Designing a minibinder against the VapC ribonuclease of Chloroflexales

An arginine stands on one helix of this target with its positive charge exposed, and the starting minibinder surrounds it with two acids and two aromatic rings. The target is the ribonuclease VapC from Chloroflexales; VapC proteins are best known as the toxin halves of bacterial toxin-antitoxin pairs. Everything said here about structure or binding was computed from predicted models, and nothing was tested in the lab.

Target sequence: MRIYLDTCTLHRPLDDRTQLRIALEADAVLTLLTLCAQGTLTLVVSAVNAFETARNPRPQRALFVQAIMARAAEYIPLTDEIEARAQELERAGVKAIDALHWATAEAAGVDRFCTCDDRFYRKMKAVPGVTLKAVTPLELIQEVVPC
Starting binder sequence: GRKRRKKSRKRLKVFQKFMRENAKYFSDDVDEEEALELIRKAIKYFKKNLPGFDEKMEEKLLKEVEKSPDPDELKGALLEFMLDMLFDYYADDQ

The two are predicted to dock like this:
Amino acid sequence: MRIYLDTCTLHRPLDDRTQLRIALEADAVLTLLTLCAQGTLTLVVSAVNAFETARNPRPQRALFVQAIMARAAEYIPLTDEIEARAQELERAGVKAIDALHWATAEAAGVDRFCTCDDRFYRKMKAVPGVTLKAVTPLELIQEVVPC
Amino acid sequence: GRKRRKKSRKRLKVFQKFMRENAKYFSDDVDEEEALELIRKAIKYFKKNLPGFDEKMEEKLLKEVEKSPDPDELKGALLEFMLDMLFDYYADDQ
Repeated sequence: MRIYLDTCTLHRPLDDRTQLRIALEADAVLTLLTLCAQGTLTLVVSAVNAFETARNPRPQRALFVQAIMARAAEYIPLTDEIEARAQELERAGVKAIDALHWATAEAAGVDRFCTCDDRFYRKMKAVPGVTLKAVTPLELIQEVVPC
Repeated sequence: GRKRRKKSRKRLKVFQKFMRENAKYFSDDVDEEEALELIRKAIKYFKKNLPGFDEKMEEKLLKEVEKSPDPDELKGALLEFMLDMLFDYYADDQ
């Protein structure tokens, strides 16, 4: 199973854990990374992750995501086809950066798009004709860890 | 195979607990003393709990302290170490 995480989901382990949901998601992302390390999952990252990381104002978050990307199995460059698809999604009301993430994951043919962003998650479930499956980190853990 | 997955699960649990108990060091800005304290806590905790943590790994973490007292670089080095252990890179490194 090939998975794509948006950038805010990749650095979830570094977030403030006072909210229970964030604490559970942080542990879930660490579990997903471990499954990638074991070869159970295939981590796909992209130029969009790289661009956001290069602009991250928090150096430790940038370093953490860079380290994850260096260990990912696949890296997807930004293409004209991805940009064109992202513009279609923007016209449907998806934020520009989220549209680029989604279009990249579609072009890569990943099995799951994993995001902690509830608005993005709900938005992508509502877009007609979309075949790529959006999941939260907790939903993805339940799919790949049967107990 | 199976032995490698079991070791990875133990390392995951150790890192999840460490990250949970020390989350403020990663979510907040910290000073040099707080970052050094985090490294010392990590070494002590990993020596007791982390499968495969050895003297070479301890020395590597301590060398990061010598290179720079910058809190963000120290936290980044610790995070990269944990990712290396999850991806089993330290089994072949050195």

The arginine is the target's R71. In the starting model, the binder's E80 and D84 formed salt bridges with it, while F87 and Y89 packed against it. All but Y89 lie on the binder's helix 4, which also placed L79 and L83 on a greasy patch made by the target's L14, F64, A67 and I68. The binder's helix 1 covered the rest of the site. There R20 paired with the target's D27, Q16 hydrogen-bonded to D27's backbone and to T31, and L12 packed on L30, T31 and T34. Farther along helix 1, F26 packed on the target's L14, and the backbones of F26 and S27 hydrogen-bonded to Q60 and R58.

The first mutant combined Q16N and F26A on helix 1 with F87I on helix 4. It was strongly disfavored by the calculation, so the starting design stayed as the template. Q16 had bridged D27 and T31, F26 had covered L14, and F87 had packed on the target's A37 and R71. The model of the mutant was too uncertain to show what replaced those contacts. All three new side chains are smaller, which may have cost contact, but the result can't be pinned on any one of them.

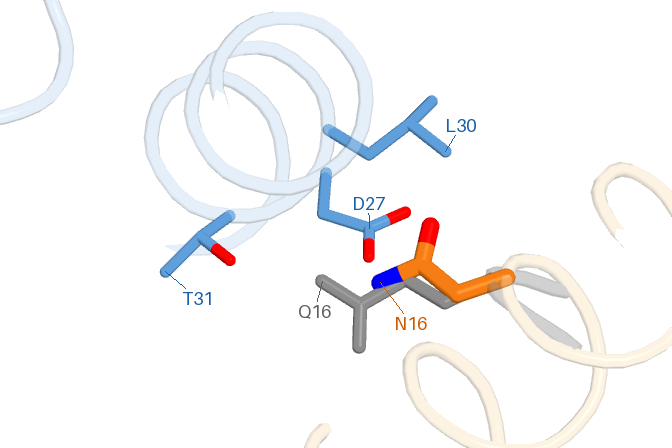
Close-up of Q16N, with the variant laid onto the earlier design's pose: the old side chain is gray, the new one orange, and the target's D27, L30 and T31 blue. These views use one predicted model apiece and draw its polar contacts as dashes; the description keeps to bonds found in a majority of the models.

Next came R5K and S8Q, near the start of helix 1, together with G76A on helix 4. This mutant was favored by the calculation and became the template. R5 had hardly met the target, whereas K5 packed on Q38 and hydrogen-bonded to it through its own backbone. Q8 kept the packing on Q38 that S8 had made. At position 76, glycine had sat near the target's L63 without much contact, and alanine packed on it. A likely contribution is the small nonpolar surface that alanine adds beside a leucine, though the three mutations weren't separated.

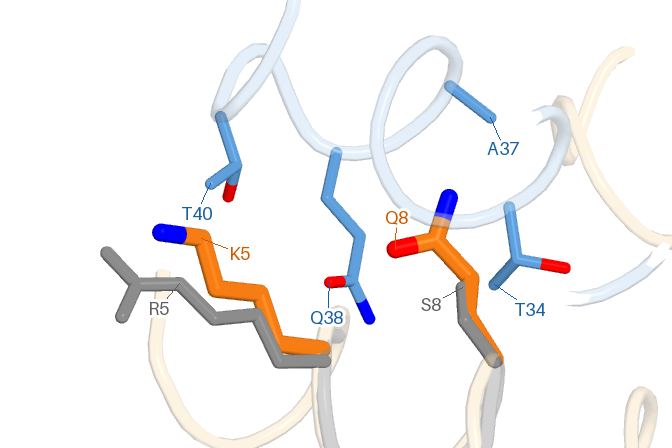
Close-up of S8Q and R5K beside the target's T34, A37, Q38 and T40.

L79F and E80M changed two neighbors on helix 4. The calculation saw no real difference, and the template was kept. L79 had packed on the target's L14, Q60 and F64; F79 reached P13, L14 and F64. E80 had held R71 in a salt bridge, and M80 packed on F64 and A67 instead. The new nonpolar contacts may have made up for the lost charge pair, especially as D84 still paired with R71. On helix 1, F26 moved its packing from L14 to R17.

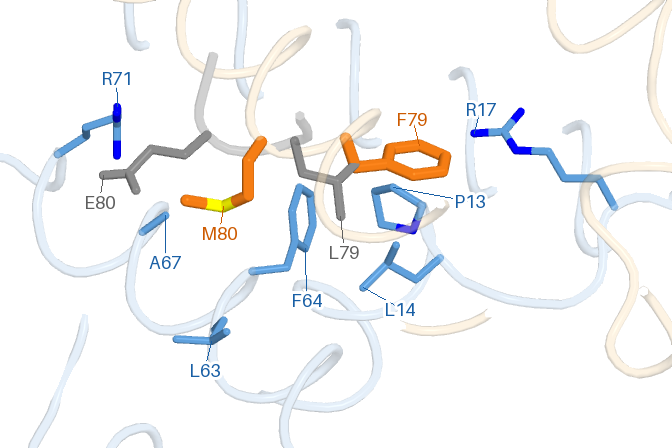
Close-up of L79F and E80M among the target's P13, L14, R17, L63, F64, A67 and R71.

The following mutant carried R9M on helix 1 and P69K in the loop before helix 4. By the model it was more likely to bind, and it became the new template. Neither position explains this directly. M9, like R9 before it, came only loosely near the target's Q38, now with T34 also close by, and residue 69 had no steady contact in either form. The visible gain was at M19, unchanged in sequence, which now packed on the target's P13 and L30. Why these mutations would have brought that about isn't clear from the contacts.

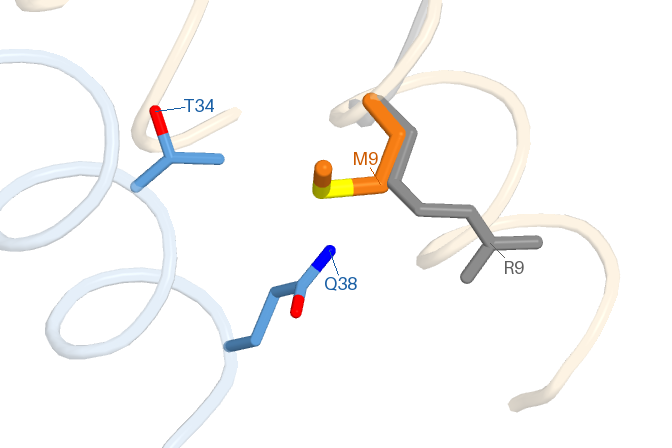
Close-up of R9M near the target's T34 and Q38.

A23L, on helix 1, was paired with D84E, on helix 4. The predicted effect was negative, and the template didn't change. L23 still packed on the target's R17, as A23 had. D84 had formed a salt bridge with R71, but E84, with the same charge on a longer side chain, was left with only a loose contact. That extra length may have spoiled the fit. M19 also moved from P13 and L30 to R17, so the leucine can't be cleared of blame.

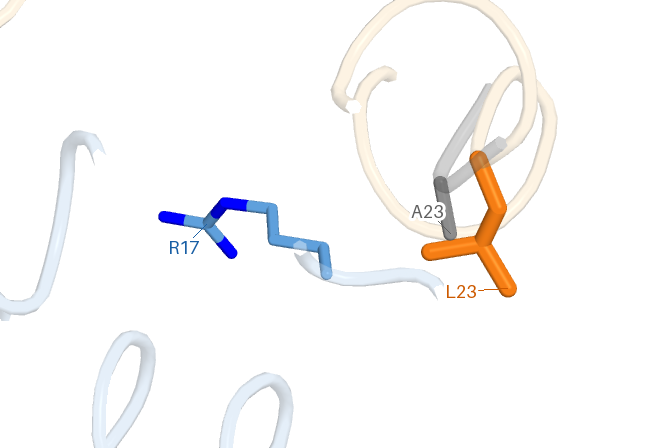
Close-up of A23L at the target's R17, with the old binder laid onto the new pose.

K63R on helix 3 and L79G on helix 4 were tried together. The modelled interaction came out about as strong as before, and the template carried on. Residue 63 made no steady contact as lysine or as arginine. Replacing L79 with glycine removed a side chain that had packed on L14, Q60 and F64, leaving only a faint approach to L14 and F64. Meanwhile the binder's D72 formed a salt bridge with the target's R58 and packed on R61. That new pairing of opposite charges may have offset the loss.

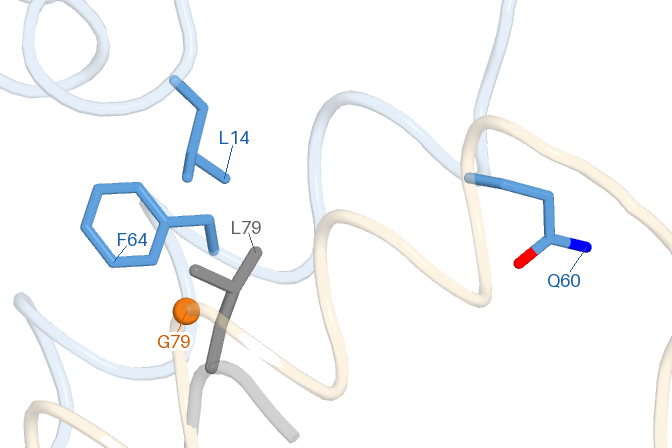
Close-up of L79G by the target's L14, Q60 and F64.

D29E, in the loop after helix 1, was combined with E32K, at the beginning of helix 2. The predicted effect was close to nil, and the template stood. D29 had only skimmed the target's R58, and E29 made no steady contact. Position 32 was clear of the target before and after, even though its charge had been reversed. Side chains that don't touch a partner often have little influence on binding, which fits this result.

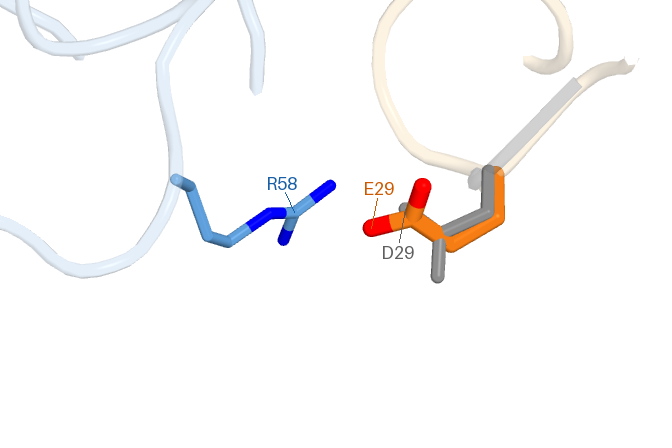
Close-up of D29E near the target's R58.

L12T on helix 1 was joined by L74I and L86I on helix 4. The calculation neither favored nor disfavored this mutant by any clear margin, so it wasn't carried forward. L12 had packed on L30, T31 and T34. The smaller T12 kept L30 and T34 and added a hydrogen bond to T34, a polar contact that may have paid for the lost bulk. I86 packed on T34, where L86 had been only nearby, and M9 picked up T31 and T34. Against that, Q8 lost Q38, M19 lost L30, and Y89 lost R71. Residue 74 had no steady contact either way.

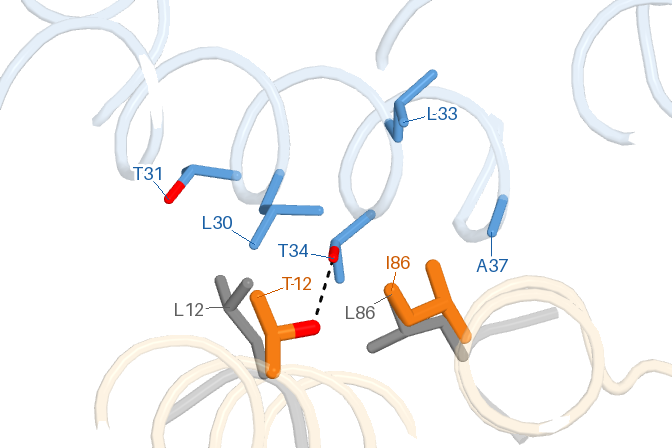
Close-up of L12T and L86I around the target's L30, T31, L33, T34 and A37.

E80K and L83F both fell on the stretch of helix 4 that faces R71 and the greasy patch. By the model this mutant was much less likely to bind, and the template was retained. E80 had packed on A67 and R71 and paired with R71's charge; K80 had no steady contact at all. L83 had packed on F64, A67 and I68, while F83 gave up F64 for L33. A lysine close to the target's arginine would be expected to repel it, a plausible reason for the drop, though the larger ring at position 83 may have contributed.

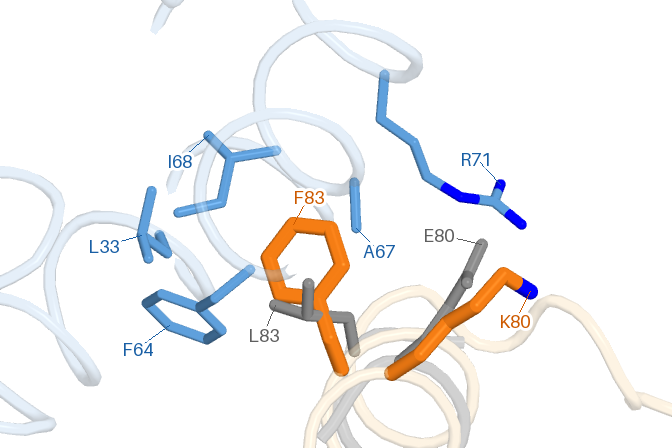
Close-up of L83F and E80K by the target's L33, F64, A67, I68 and R71.

D29Q, in the loop, was tested with L79F, on helix 4. The mutant was disfavored by the calculation, and the template stayed. Q29 lost even the loose approach to R58 that D29 had made. F79 packed on P13, L14 and F64, the same contacts it made beside E80M, when the prediction hardly moved. Elsewhere, Q8 lost Q38 and Q16 lost L30. The contacts don't show whether Q29, the phenylalanine without its earlier partner, or the pair together caused the decline.

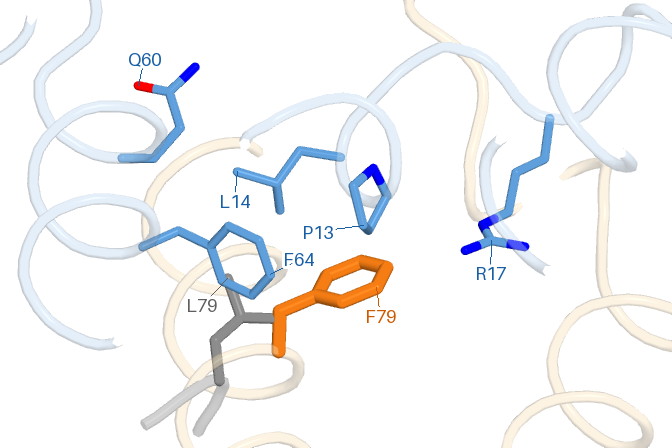
Close-up of L79F among the target's P13, L14, R17, Q60 and F64.

A23S on helix 1 came with F87L near the end of helix 4. The modelled interaction got weaker, and the template was kept. S23 packed on R17 just as A23 had. L87 held on to A37 and R71 and even added L33, while the binder's D88 formed a new salt bridge with R71. On the other side, F26 lost its backbone hydrogen bond to Q60 and M19 lost L30. Leucine can't offer the aromatic face that phenylalanine can set against an arginine, which may have mattered, but the two mutations weren't separated here.

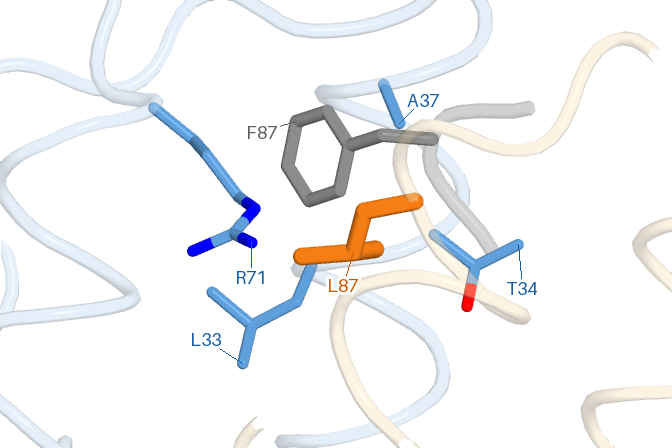
Close-up of F87L near the target's L33, T34, A37 and R71.

L12T and L86I then returned without L74I. Once more the prediction was essentially level with the template, which remained in place. T12 again packed on L30 and T34 and hydrogen-bonded to T34, and I86 again packed on T34. Q8 and M19 lost the same contacts as before, while Y89 this time kept R71. The threonine's polar contact may again have balanced its smaller size. Since the result was level with or without I74, that mutation seems to have mattered little.

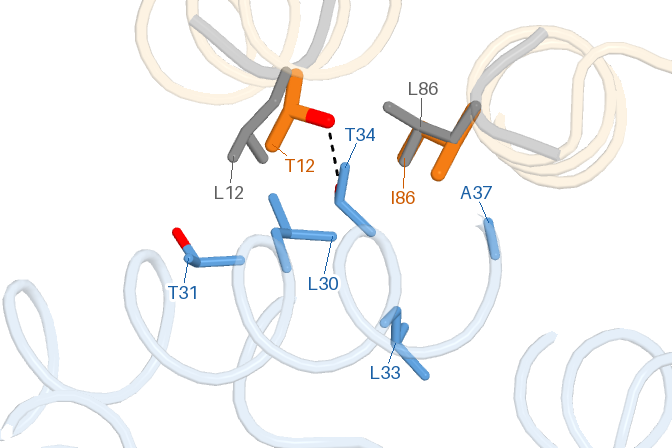
Close-up of L12T and L86I by the target's L30, T31, L33, T34 and A37.

F15I, on helix 1, was paired with D28Q, in the loop that follows it. The calculation gave no meaningful change, and the template was left alone. Neither position had a steady target contact before or after. The one difference at the interface was distant, where Y89 no longer packed on R71. With both mutated side chains clear of the target, a small effect is unsurprising.

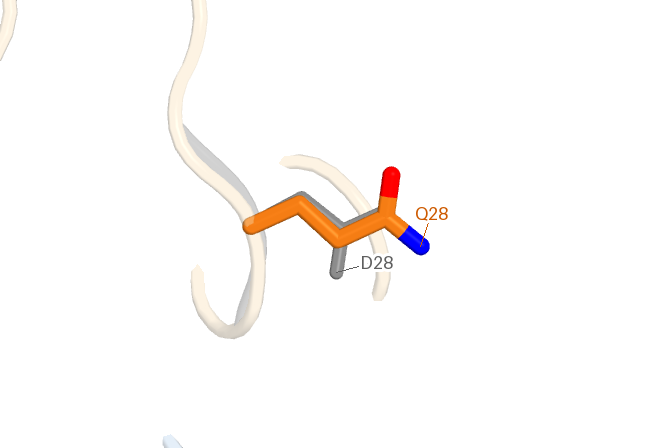
Close-up of D28Q, with no target residue close enough to be drawn.

M19A on helix 1 was combined with A76E and L83F on helix 4. The predicted effect was strongly negative, and the template held. The whole binder shifted in its modelled pose. M19 had packed on P13 and L30, while A19 met R17 instead. E76 gave up L63 but gained a salt bridge with R61, and F83 kept its three contacts and added R71. So new contacts, even a charge pair, didn't rescue the mutant. A charged glutamate replacing a nonpolar residue beside L63 may have helped to displace the binder, but any of the three could have done so.

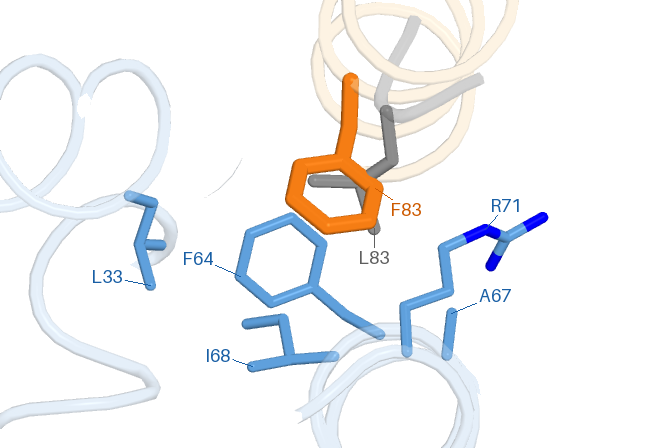
Close-up of L83F with the target's L33, F64, A67, I68 and R71.

Q16Y and F26V on helix 1 were grouped with E73Q on helix 4. This mutant was heavily disfavored by the calculation, so the template went on unchanged. The model couldn't place it reliably, and its new contacts can't be read. What was at stake is clearer: Q16's hydrogen bonds to D27 and T31, and F26's packing on L14. E73 had merely come near L63. Tyrosine is much bulkier than glutamine and may not have fitted the same space, while valine offers less surface than phenylalanine.

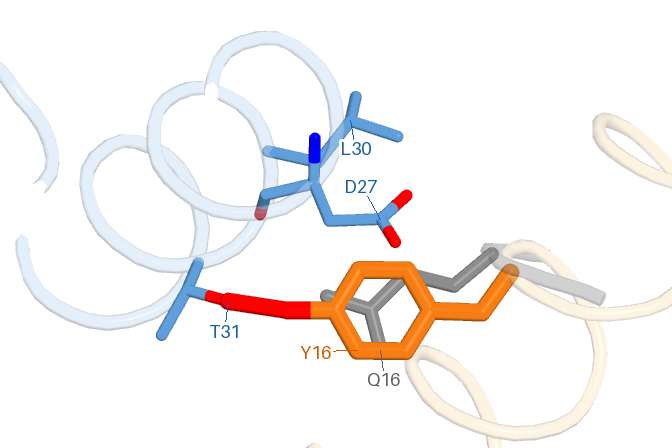
Close-up of Q16Y near the target's D27, L30 and T31.

F15I was tried again, this time with L86I. The mutant was rated on a par with the template, and nothing was carried forward. I15 stayed clear of the target, as F15 had. I86 packed on T34, as it had in its earlier appearances, but Q8 lost its packing on Q38. Leucine and isoleucine are alike in size and greasiness, so a small effect at position 86 is reasonable.

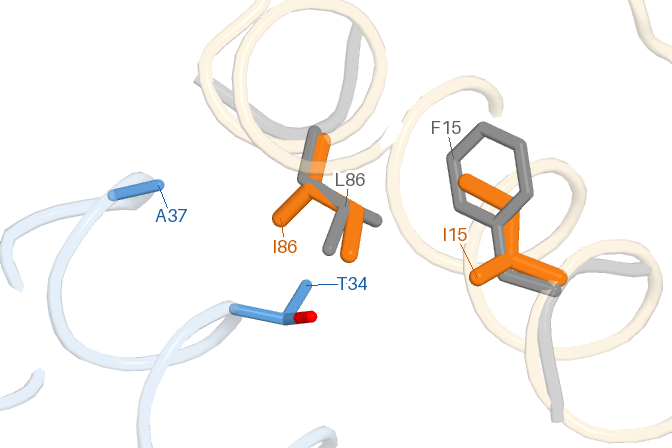
Close-up of L86I and F15I near the target's T34 and A37.

M19V and F26Y on helix 1 were joined by E80D on helix 4. By the model, binding became far less likely, and the template was kept. V19 and Y26 both packed on R17, leaving P13, L30 and L14 without the contacts M19 and F26 had made. S27 lost its hold on D16 and R58. D80 kept the negative charge of E80 but lost the salt bridge with R71, perhaps because its side chain is shorter. The damage was spread over the interface, and no single mutation can be held responsible.

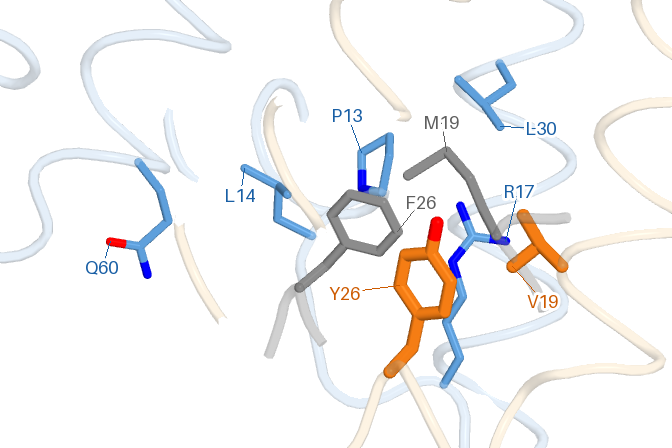
Close-up of M19V and F26Y among the target's P13, L14, R17, L30 and Q60.

A23S appeared again, now with K75E on helix 4. The calculation found little to choose between this mutant and the template, which stayed. S23 packed on R17 and added a hydrogen bond to its backbone. K75 had packed on Q60 and hydrogen-bonded to it; E75 kept the hydrogen bond but not the packing. Glutamine can hydrogen-bond with either a lysine or a glutamate, which may be why the reversed charge was tolerated. D29 also gained a salt bridge with the target's R58.

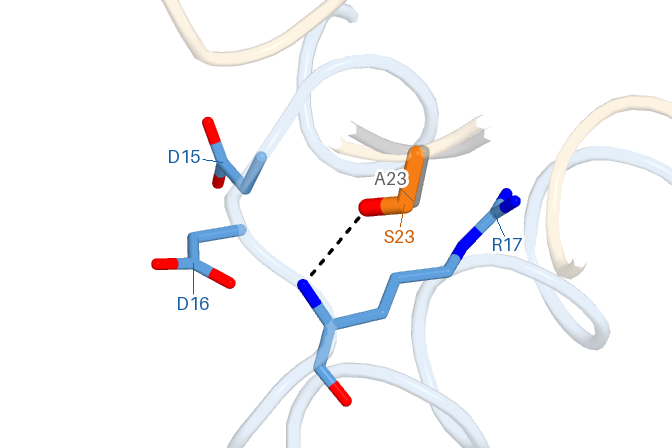
Close-up of A23S by the target's D15, D16 and R17.

The best design overall was therefore the template that came out of R9M and P69K. It differs from the start by R5K, S8Q, R9M, P69K and G76A, and the calculation favored it by a large margin over the starting design.

Final binder sequence: GRKRKKKQMKRLKVFQKFMRENAKYFSDDVDEEEALELIRKAIKYFKKNLPGFDEKMEEKLLKEVEKSKDPDELKAALLEFMLDMLFDYYADDQ

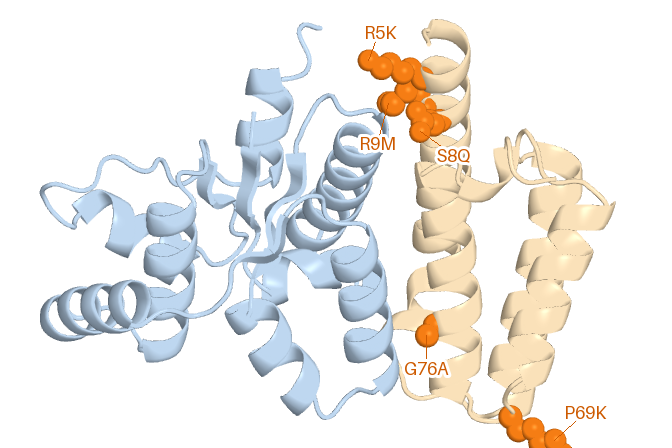
The whole final complex, with the target in pale blue, the binder in pale orange, and the side chains that differ from the start as orange spheres.

What the predictions favor for this target is a two-helix grip. On helix 1, they favor a glutamine at position 16 for D27 and T31, a phenylalanine at 26 for L14, and a long, flexible methionine at 19 for P13 and L30. Every mutant that altered one of these fared far worse, though always with other mutations present. R20, never varied, supplied the positive charge for D27. Near the start of the helix, K5 and Q8 suit the polar Q38.

On helix 4, the predictions favor acids facing R71. Glutamate at 80 and aspartate at 84 look like the better lengths, and a lysine at 80 is best avoided. Methionine at 80 was tolerated once, beside L79F. Leucine at 83 and phenylalanine at 87 also look worth keeping, since each mutant that changed them was disfavored, again in company. A small alanine at 76 suits L63, and a glutamate there is a risk.

Other positions gave more room. Threonine at 12 and isoleucine at 86 were tolerated together, and position 75 accepted either charge as long as it could still hydrogen-bond to Q60. Position 79 gave mixed results, so its leucine is a reasonable default rather than a firm need. The broader caution is that a new contact didn't guarantee a better prediction: several mutants gained a salt bridge or extra packing and still fell behind when the established contacts were disturbed.